# Mutations in a minibinder against a YtkA-like domain-containing protein

The target is a YtkA-like domain-containing protein from Campylobacterales.

Target sequence: MKSKFILVAMLLASLSFGAAWEQSASVQNIKAAVSSNKPLVVGRNELVVTLKQQNKPIENAVVEVKAFMPAMPGMPAMESRGKAVRQGHGSYKTTVSLDMRGTWQLHIFVTTKEGKKYRLKTSATI

Starting binder sequence: SALREFLREVREMLMNIRYALLEYEREMRRRRERGLGPEEYHEDTDQEFSPEEMEEMMGKAFLTILRKFLAA

Here is the predicted structure of the unmutated complex.
């Protein structure tokens, strides 16, 4: 079976560097894309944070990601932090544990080389 | 059944949001008691999503849950 939709989908995929999962966040003039090359799973997940300020990569920042789920009846709050390792071109890689299904808050803490601090917020549902 | 799983996941999502809003309300009360503005960063208190951020989170979560149901 041959379909124009299949051809268009393949062309669109070739125009992107494609992630299996991606979310974005912004604060002031800073934008973050948080992505994984695999679908998220219960357990450990490797995430890449790509940071831009005014559309330019943020280099040499200190980046940490916190995954947080608030306390609920019968269940304590859950938290996982991952300090990110710089990958270049504004990208930073870390691992966080998402140890149950549900919606996790993702907090991205950025300290620039100038010492300015930012927090960006997004989420992951698994 | 797929429908039962869908309803369970929606219920879980609503519980996540409810308790996140309760934490936000506690944080806003703590900031008022200390005379702090909502945008001032404090490492020990600055973990809560605002209602606007929770609305966005809920929309994304619902779409994820819906996709799983439709794929079942």
């Amino acid at each position: 079976m041959k379909s124009k939709f299949i051809l268009v989908a393949m062309l669109l995929a070739s125009l992107s560097f494609g992630a299996a999962w991606e979310q974005s966040a912004s604060v002031q003039n800073i934008k973050a894309a948080v992505s994984s090359n695999k679908p998220l799973v219960v357990g450990r997940n490797e995430l890449v944070v790509t940071l831009k300020q005014q559309n330019k990569p943020i280099e040499n920042a200190v980046v940490e990601v916190k995954a947080f789920m608030p306390a609920m009846p019968g269940m304590p709050a859950m938290e996982s932090r991952g300090k990110a390792v710089r990958q270049g071109h504004g990208s930073y890689k870390t691992t966080v544990s998402l140890d149950m299904r549900g919606t996790w808050q993702l907090h991205i803490f950025v300290t620039t080389k100038e010492g300015k601090k930012y927090r960006l917020k997004t989420s992951a549902t698994i | 059944s797929a429908l039962r799983e869908f309803l369970r996941e929606v219920r879980e999502m609503l519980m996540n949001i409810r308790y996140a809003l309760l934490e936000y309300e506690r944080e806003m009360r703590r900031r008022r008691e200390r005379g702090l503005g909502p945008e001032e960063y404090h490492e020990d208190t600055d973990q809560e999503f605002s209602p606007e951020e929770m609305e966005e989170m809920m929309g994304k979560a619902f779409l994820t849950i819906l996709r799983k149901f439709l794929a079942a």

All structures and binding effects described here are predicted by computation, and none has been measured.

## The two helices and the connecting loop

The first design carries A61Q, in helix 2 of the binder, and ranks far worse than its parent (the best design so far, here the starting sequence). A61 rests against target T103 and T125, whereas the glutamine variant cannot be placed on the target with confidence. The space beside these threonines probably suits a methyl group better than a long polar side chain. Alanine stays.

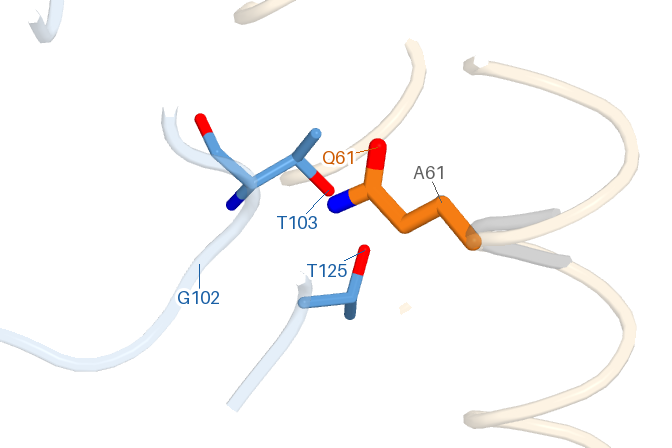
A61Q laid onto the parent's pose near target G102, T103 and T125, with the old side chain gray, the new one orange and target residues blue. Throughout, dashed lines are the polar contacts of just the one model drawn; a bond that most other predictions lack is treated as absent in the text.

E23Y, in helix 1, gives a better predicted binder. The glutamate has no consistent partner on the target, while the tyrosine lies against target F68 and P70. An aromatic ring can cover these nonpolar side chains in a way that a carboxylate cannot, which is the likely source of the gain. This design becomes the parent.

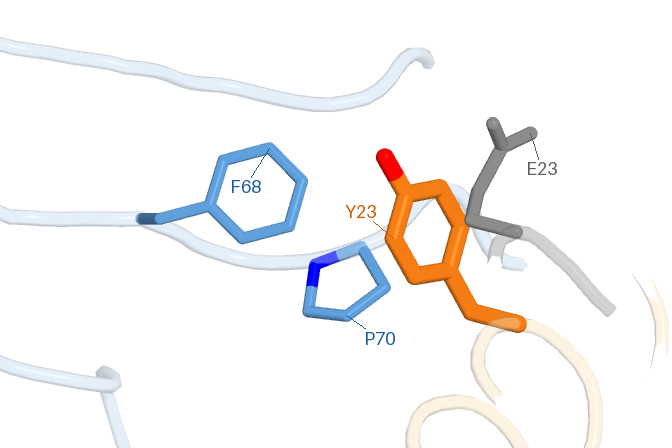
E23Y with target F68 and P70.

In the loop between the binder's helices, D46P is disfavored by the calculation. Proline keeps the backbone hydrogen bond that aspartate makes to target R119, but the binder shifts on the target. Because its ring restricts the backbone, proline may impose a less suitable loop shape here. D46 is retained.

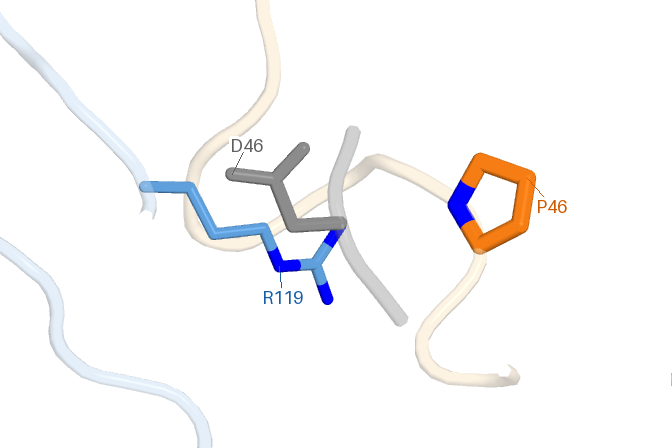
D46P with target R119, the parent laid onto the new pose.

With A61E in helix 2, the modelled interface deteriorates sharply. The alanine's close approach to target T103 and T125 gives way to a complex with no reliable arrangement. Neutral glutamine fares similarly, so size or polarity is a likelier cause than charge alone, and the mutation is dropped.

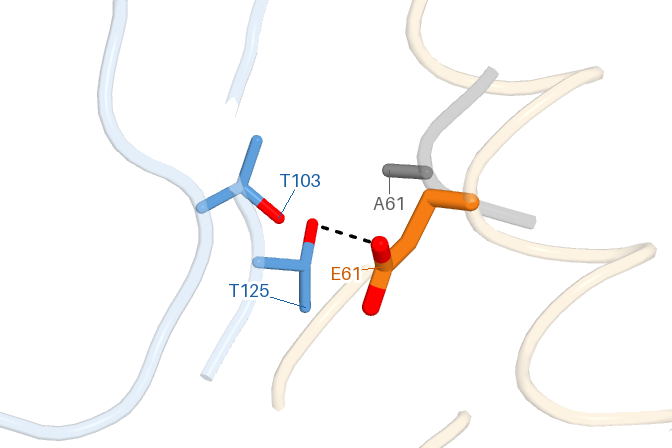
A61E with target T103 and T125.

Y19R, in helix 1, is predicted to be strongly deleterious. Y19 sits against M72 and P73 in a target loop, and with arginine the calculation finds no convincing binding mode. Methionine and proline both pair well with aromatic rings, and a flexible, charged side chain is probably a poor substitute on this patch. The parent keeps its tyrosine.

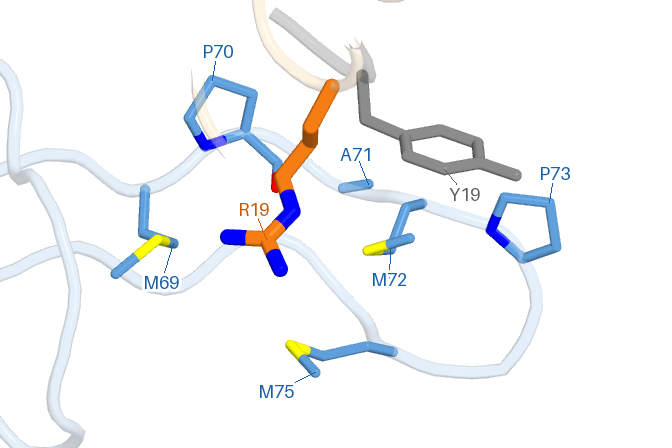
Y19R with target M69, P70, A71, M72, P73 and M75.

The helix 2 mutation L63Y ranks about level with the parent and is not carried forward. Neither leucine nor tyrosine makes a persistent contact with the target. In contrast to binder position 23, this site apparently offers an added ring nothing to settle against.

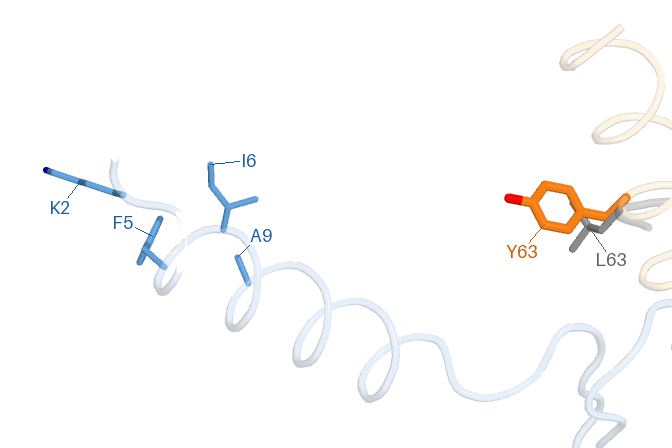
L63Y with target K2, F5, I6 and A9.

N16E, in helix 1, makes a poorer predicted binder and is set aside. N16 lies against target G102 and T103 and hydrogen-bonds to the T103 backbone. Glutamate also bonds to that backbone, but its packing moves to target M72 and G102, and the salt bridge from binder E9 to target R101 is lost. One plausible cost is holding a charged group, partly out of water, against an uncharged surface.

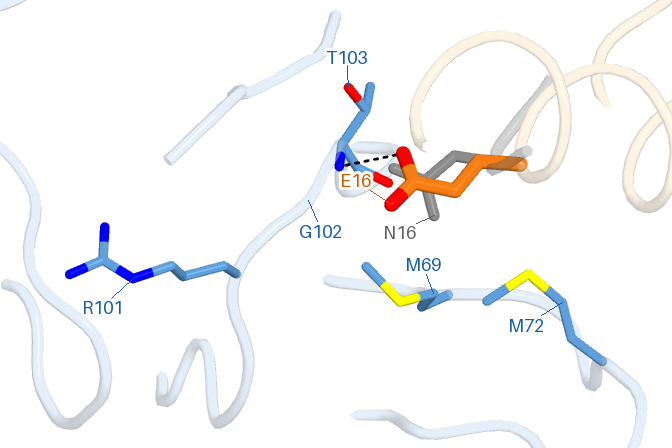
N16E with target M69, M72, R101, G102 and T103.

## Along helix 2

The M54G design ranks worse, so methionine remains. Neither residue is in steady contact with the target, yet the binder moves, and its E9 and Y23 lose their respective contacts with target R101 and F68. The effect appears indirect: glycine is a poor helix former, and removing the side chain may loosen the structure that positions other residues.

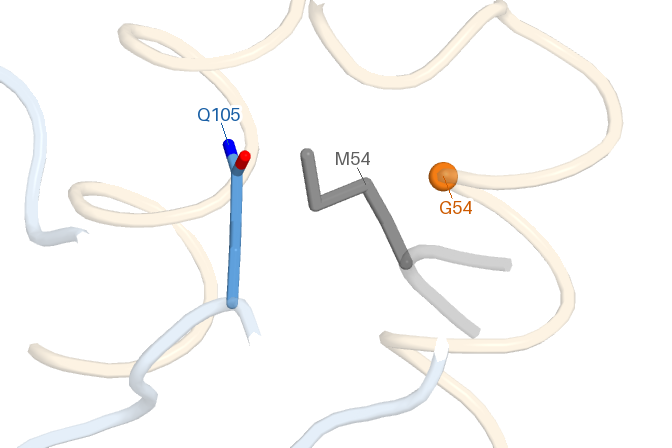
M54G with target Q105.

K68T, near the end of helix 2, is heavily disfavored and is not kept. The lysine only grazes target I126, and threonine has no lasting contact. Binder D46 even gains salt bridges to target K66 and R81, so the contacts do not explain the large decline. Threonine's branched side chain is less suited to a helix, but that is only a possible contributor.

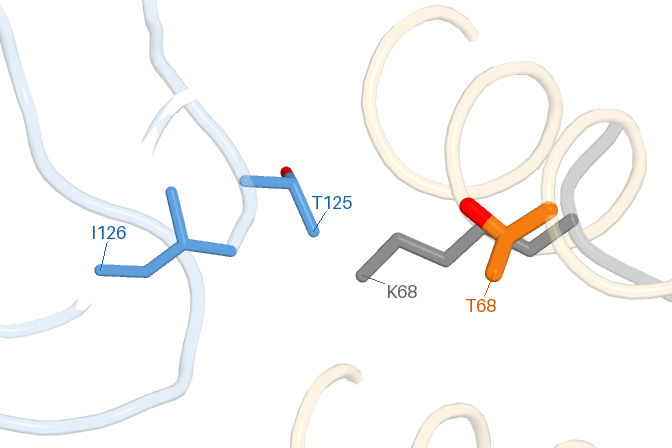
K68T with target T125 and I126.

L63M is predicted to be neutral. Like leucine and tyrosine, methionine at this helix 2 position finds no regular partner on the target. Elsewhere, binder Q47 comes against target R119 and binder M57 against target Q105, without an evident benefit. The parent is unchanged.

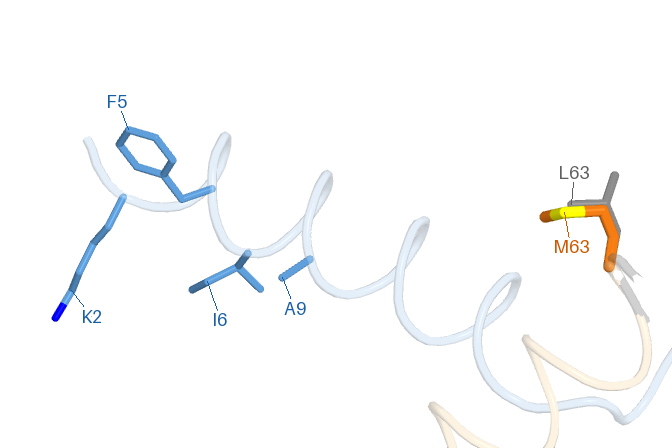
L63M with target K2, F5, I6 and A9.

M57H, in the same helix, yields a much poorer predicted binder. In the parent, M57 lies across T103 and S123 on the target's strands, but with histidine the binder's placement becomes uncertain. A flexible, nonpolar methionine can mold itself to a sheet surface, and the more rigid, polar imidazole presumably cannot reproduce that fit. M57 is retained.

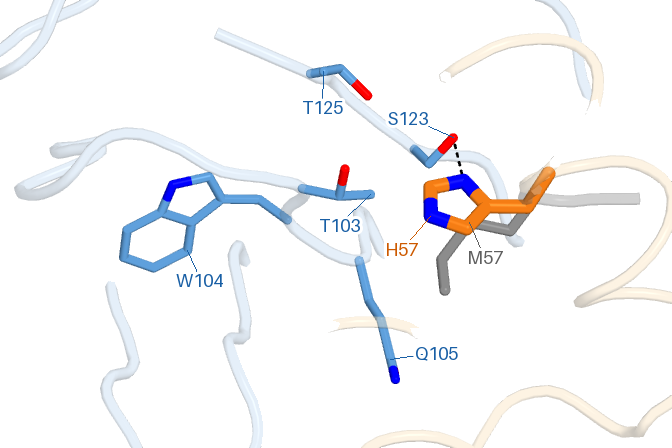
M57H with target T103, W104, Q105, S123 and T125.

## Polar side chains on the helices

N16Q, in helix 1, leaves the ranking essentially unchanged and is not adopted. Glutamine preserves the asparagine's packing against target G102 and T103 and its hydrogen bond to the T103 backbone, and also reaches target M72. Binder E5 and E9 lose their salt bridges to target R101, while binder R8 is no longer near that like charge. Since this design tolerates losing the E9 bridge, the penalty of N16E more plausibly comes from replacing an amide with a carboxylate.

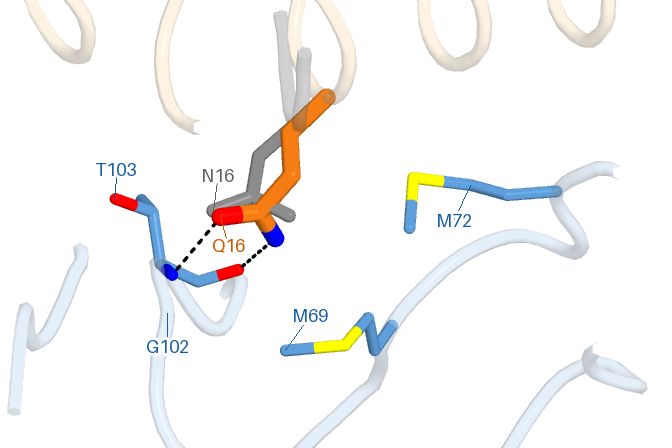
N16Q with target M69, M72, G102 and T103.

The calculation neither favors nor disfavors K60H, in helix 2. The lysine leans on target Q23 and hydrogen-bonds to target T122 and the backbone of target S24. Histidine instead both touches and hydrogen-bonds to Q23. One polar arrangement seems to serve as well as the other, and the parent keeps K60.

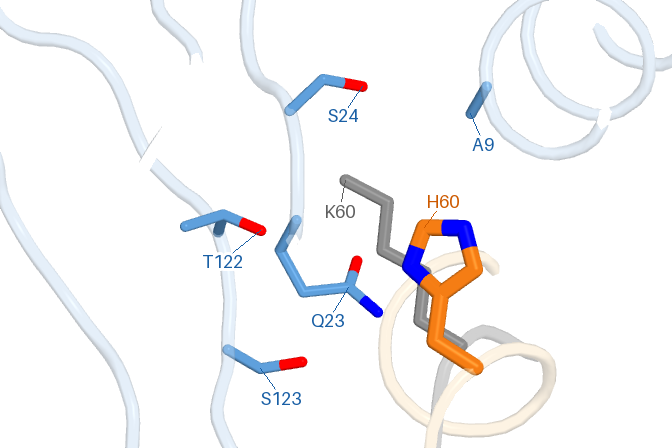
K60H with target A9, Q23, S24, T122 and S123.

R8Q, in helix 1, is predicted to have little effect. R8 places a positive charge close to target R101, which the neutral glutamine merely brushes. Removing a repulsion might be expected to help, but water and the neighboring binder residues E5 and E9 may already offset it. The mutation is not carried forward.

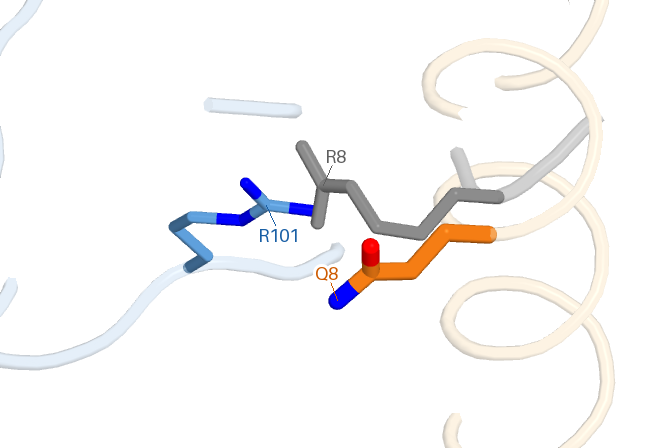
R8Q with target R101.

## The loop and helix 2 against the target's strands

With the loop mutation E48P, the modelled interface improves. Glutamate and proline both hydrogen-bond through their backbone to target K121, so this contact does not need the acidic side chain. Binder D46 gains a salt bridge to target K66 and binder M57 reaches target Q105, while binder A61 loses touch with target T103. Proline may hold the loop in a suitable shape, although D46P shows that the effect depends on position. E48P joins E23Y in the parent.

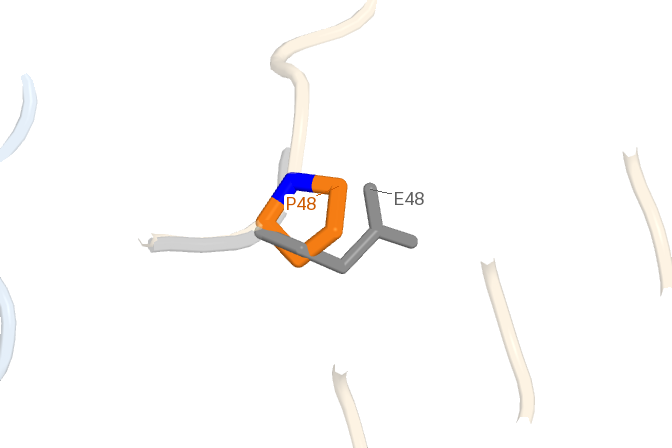
E48P, with no target residue close enough to be drawn.

M54L, in helix 2, ranks better and is added to the parent. Methionine has no stable target contact, and leucine only skims target Q105. Binder Q47 and A61 gain packing against target R119 and T103, respectively, while binder N16 and Y23 lose theirs against target T103 and P70. These exchanges do not clearly explain the gain. Together with M54G, the result suggests that this side chain helps to seat the helix.

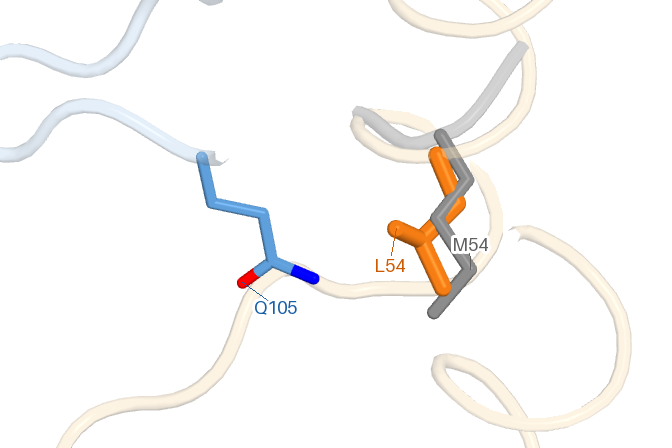
M54L with target Q105.

A61E, now made in a parent that also carries E48P and M54L, ranks worse. Alanine here touches only target T103. Glutamate hydrogen-bonds to target Q23, S123 and T125, including the T125 backbone, and presses against target S123 and A124. Binder N16 and Y23 recover their lost packing and binder Q47 adds a backbone hydrogen bond to target R119, but binder T64 leaves target T125. The new bonds probably fail to repay the cost of crowding a large polar group into this site. The penalty is smaller than in the earlier parent, but alanine again stays.

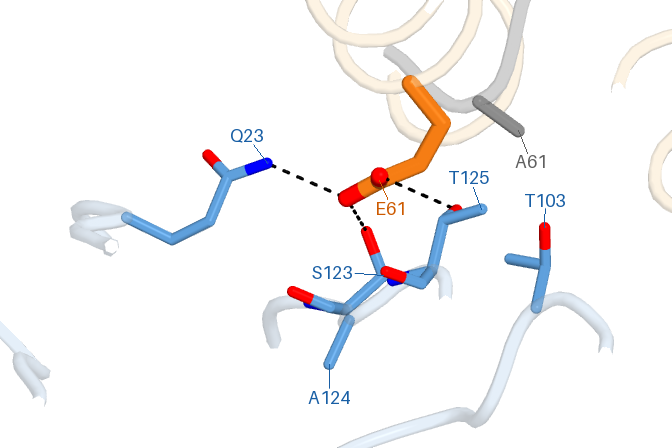
A61E with target Q23, T103, S123, A124 and T125.

F49Y, in the loop, is predicted to be highly deleterious. Both rings pack against target Q105, H107, K121 and T122. Tyrosine adds hydrogen bonds to the backbone of target L106 and T122, and binder Y23 regains target P70, so the contacts alone do not account for the result. The hydroxyl may be costly to remove from water, or may strain an already close fit. Phenylalanine is kept.

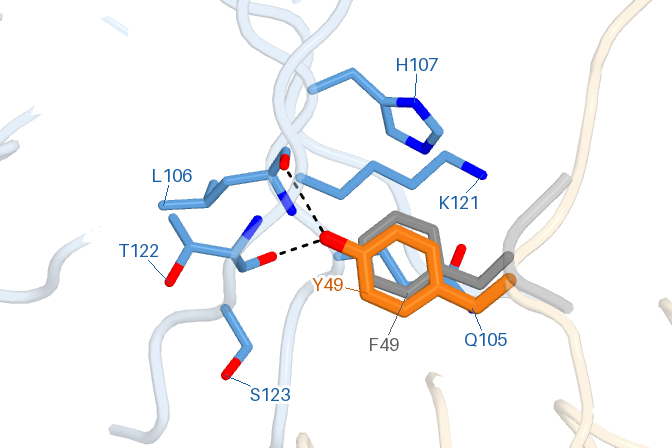
F49Y with target Q105, L106, H107, K121, T122 and S123.

At the same position, F49Q ranks far below the parent. The ring's broad contact with target Q105, H107, K121 and T122 dwindles to a light touch on R119 and K121. The binder shifts, and its Q47 trades packing against target R119 for a backbone hydrogen bond to target K121. Both substitutions are consistent with a site that prefers a wholly nonpolar ring, and F49 remains.

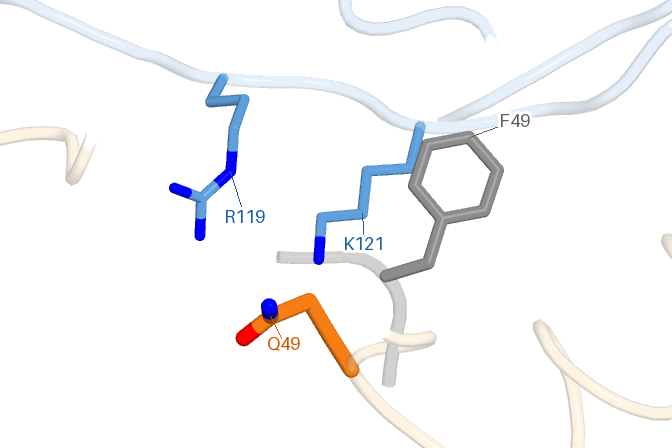
F49Q with target R119 and K121, the parent laid onto the new pose.

## The interface as a whole

The best design combines E23Y, E48P and M54L. It ranks far better than the starting binder, and its interface is predicted with confidence.

Final binder sequence: SALREFLREVREMLMNIRYALLYYEREMRRRRERGLGPEEYHEDTDQPFSPEELEEMMGKAFLTILRKFLAA

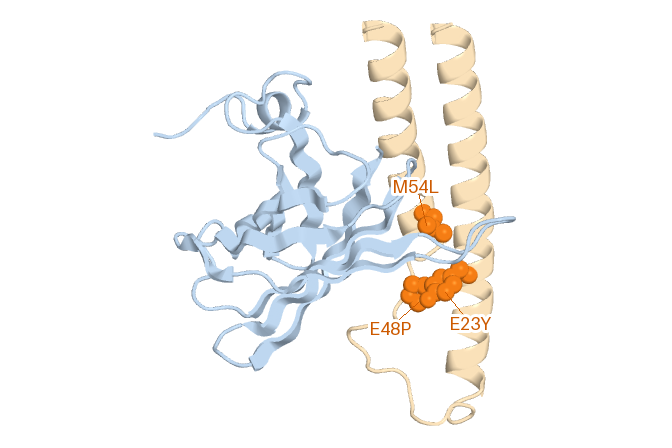
The final complex, with the target pale blue, the binder pale orange and the side chains that differ from the start as orange spheres.

The predictions favor a binder that covers both the target's strands and the nearby loop with well-fitted, largely nonpolar side chains. On helix 1, this means aromatic rings at positions 19 and 23, against target M72 and P73 and target F68, respectively, together with a neutral amide at 16 to meet the backbone of target T103. In the binder's loop, phenylalanine at 49 is preferred against target Q105, H107, K121 and T122. Proline is favored at 48, within a stretch whose backbone hydrogen-bonds to target K66, R119 and K121. On helix 2, the preferences are methionine at 57 across target T103, Q105 and S123, a small residue at 61, and leucine at 54.

The substitutions tried at binder positions 8, 60 and 63 make little predicted difference. The calculations disfavor arginine at 19, histidine at 57, polar groups at 49, long polar side chains at 61 and a carboxylate at 16. They also disfavor proline at 46, glycine at 54 and threonine at 68, possibly through effects on the binder's own shape. At 49 and 61 especially, they favor keeping a close nonpolar fit over adding hydrogen bonds.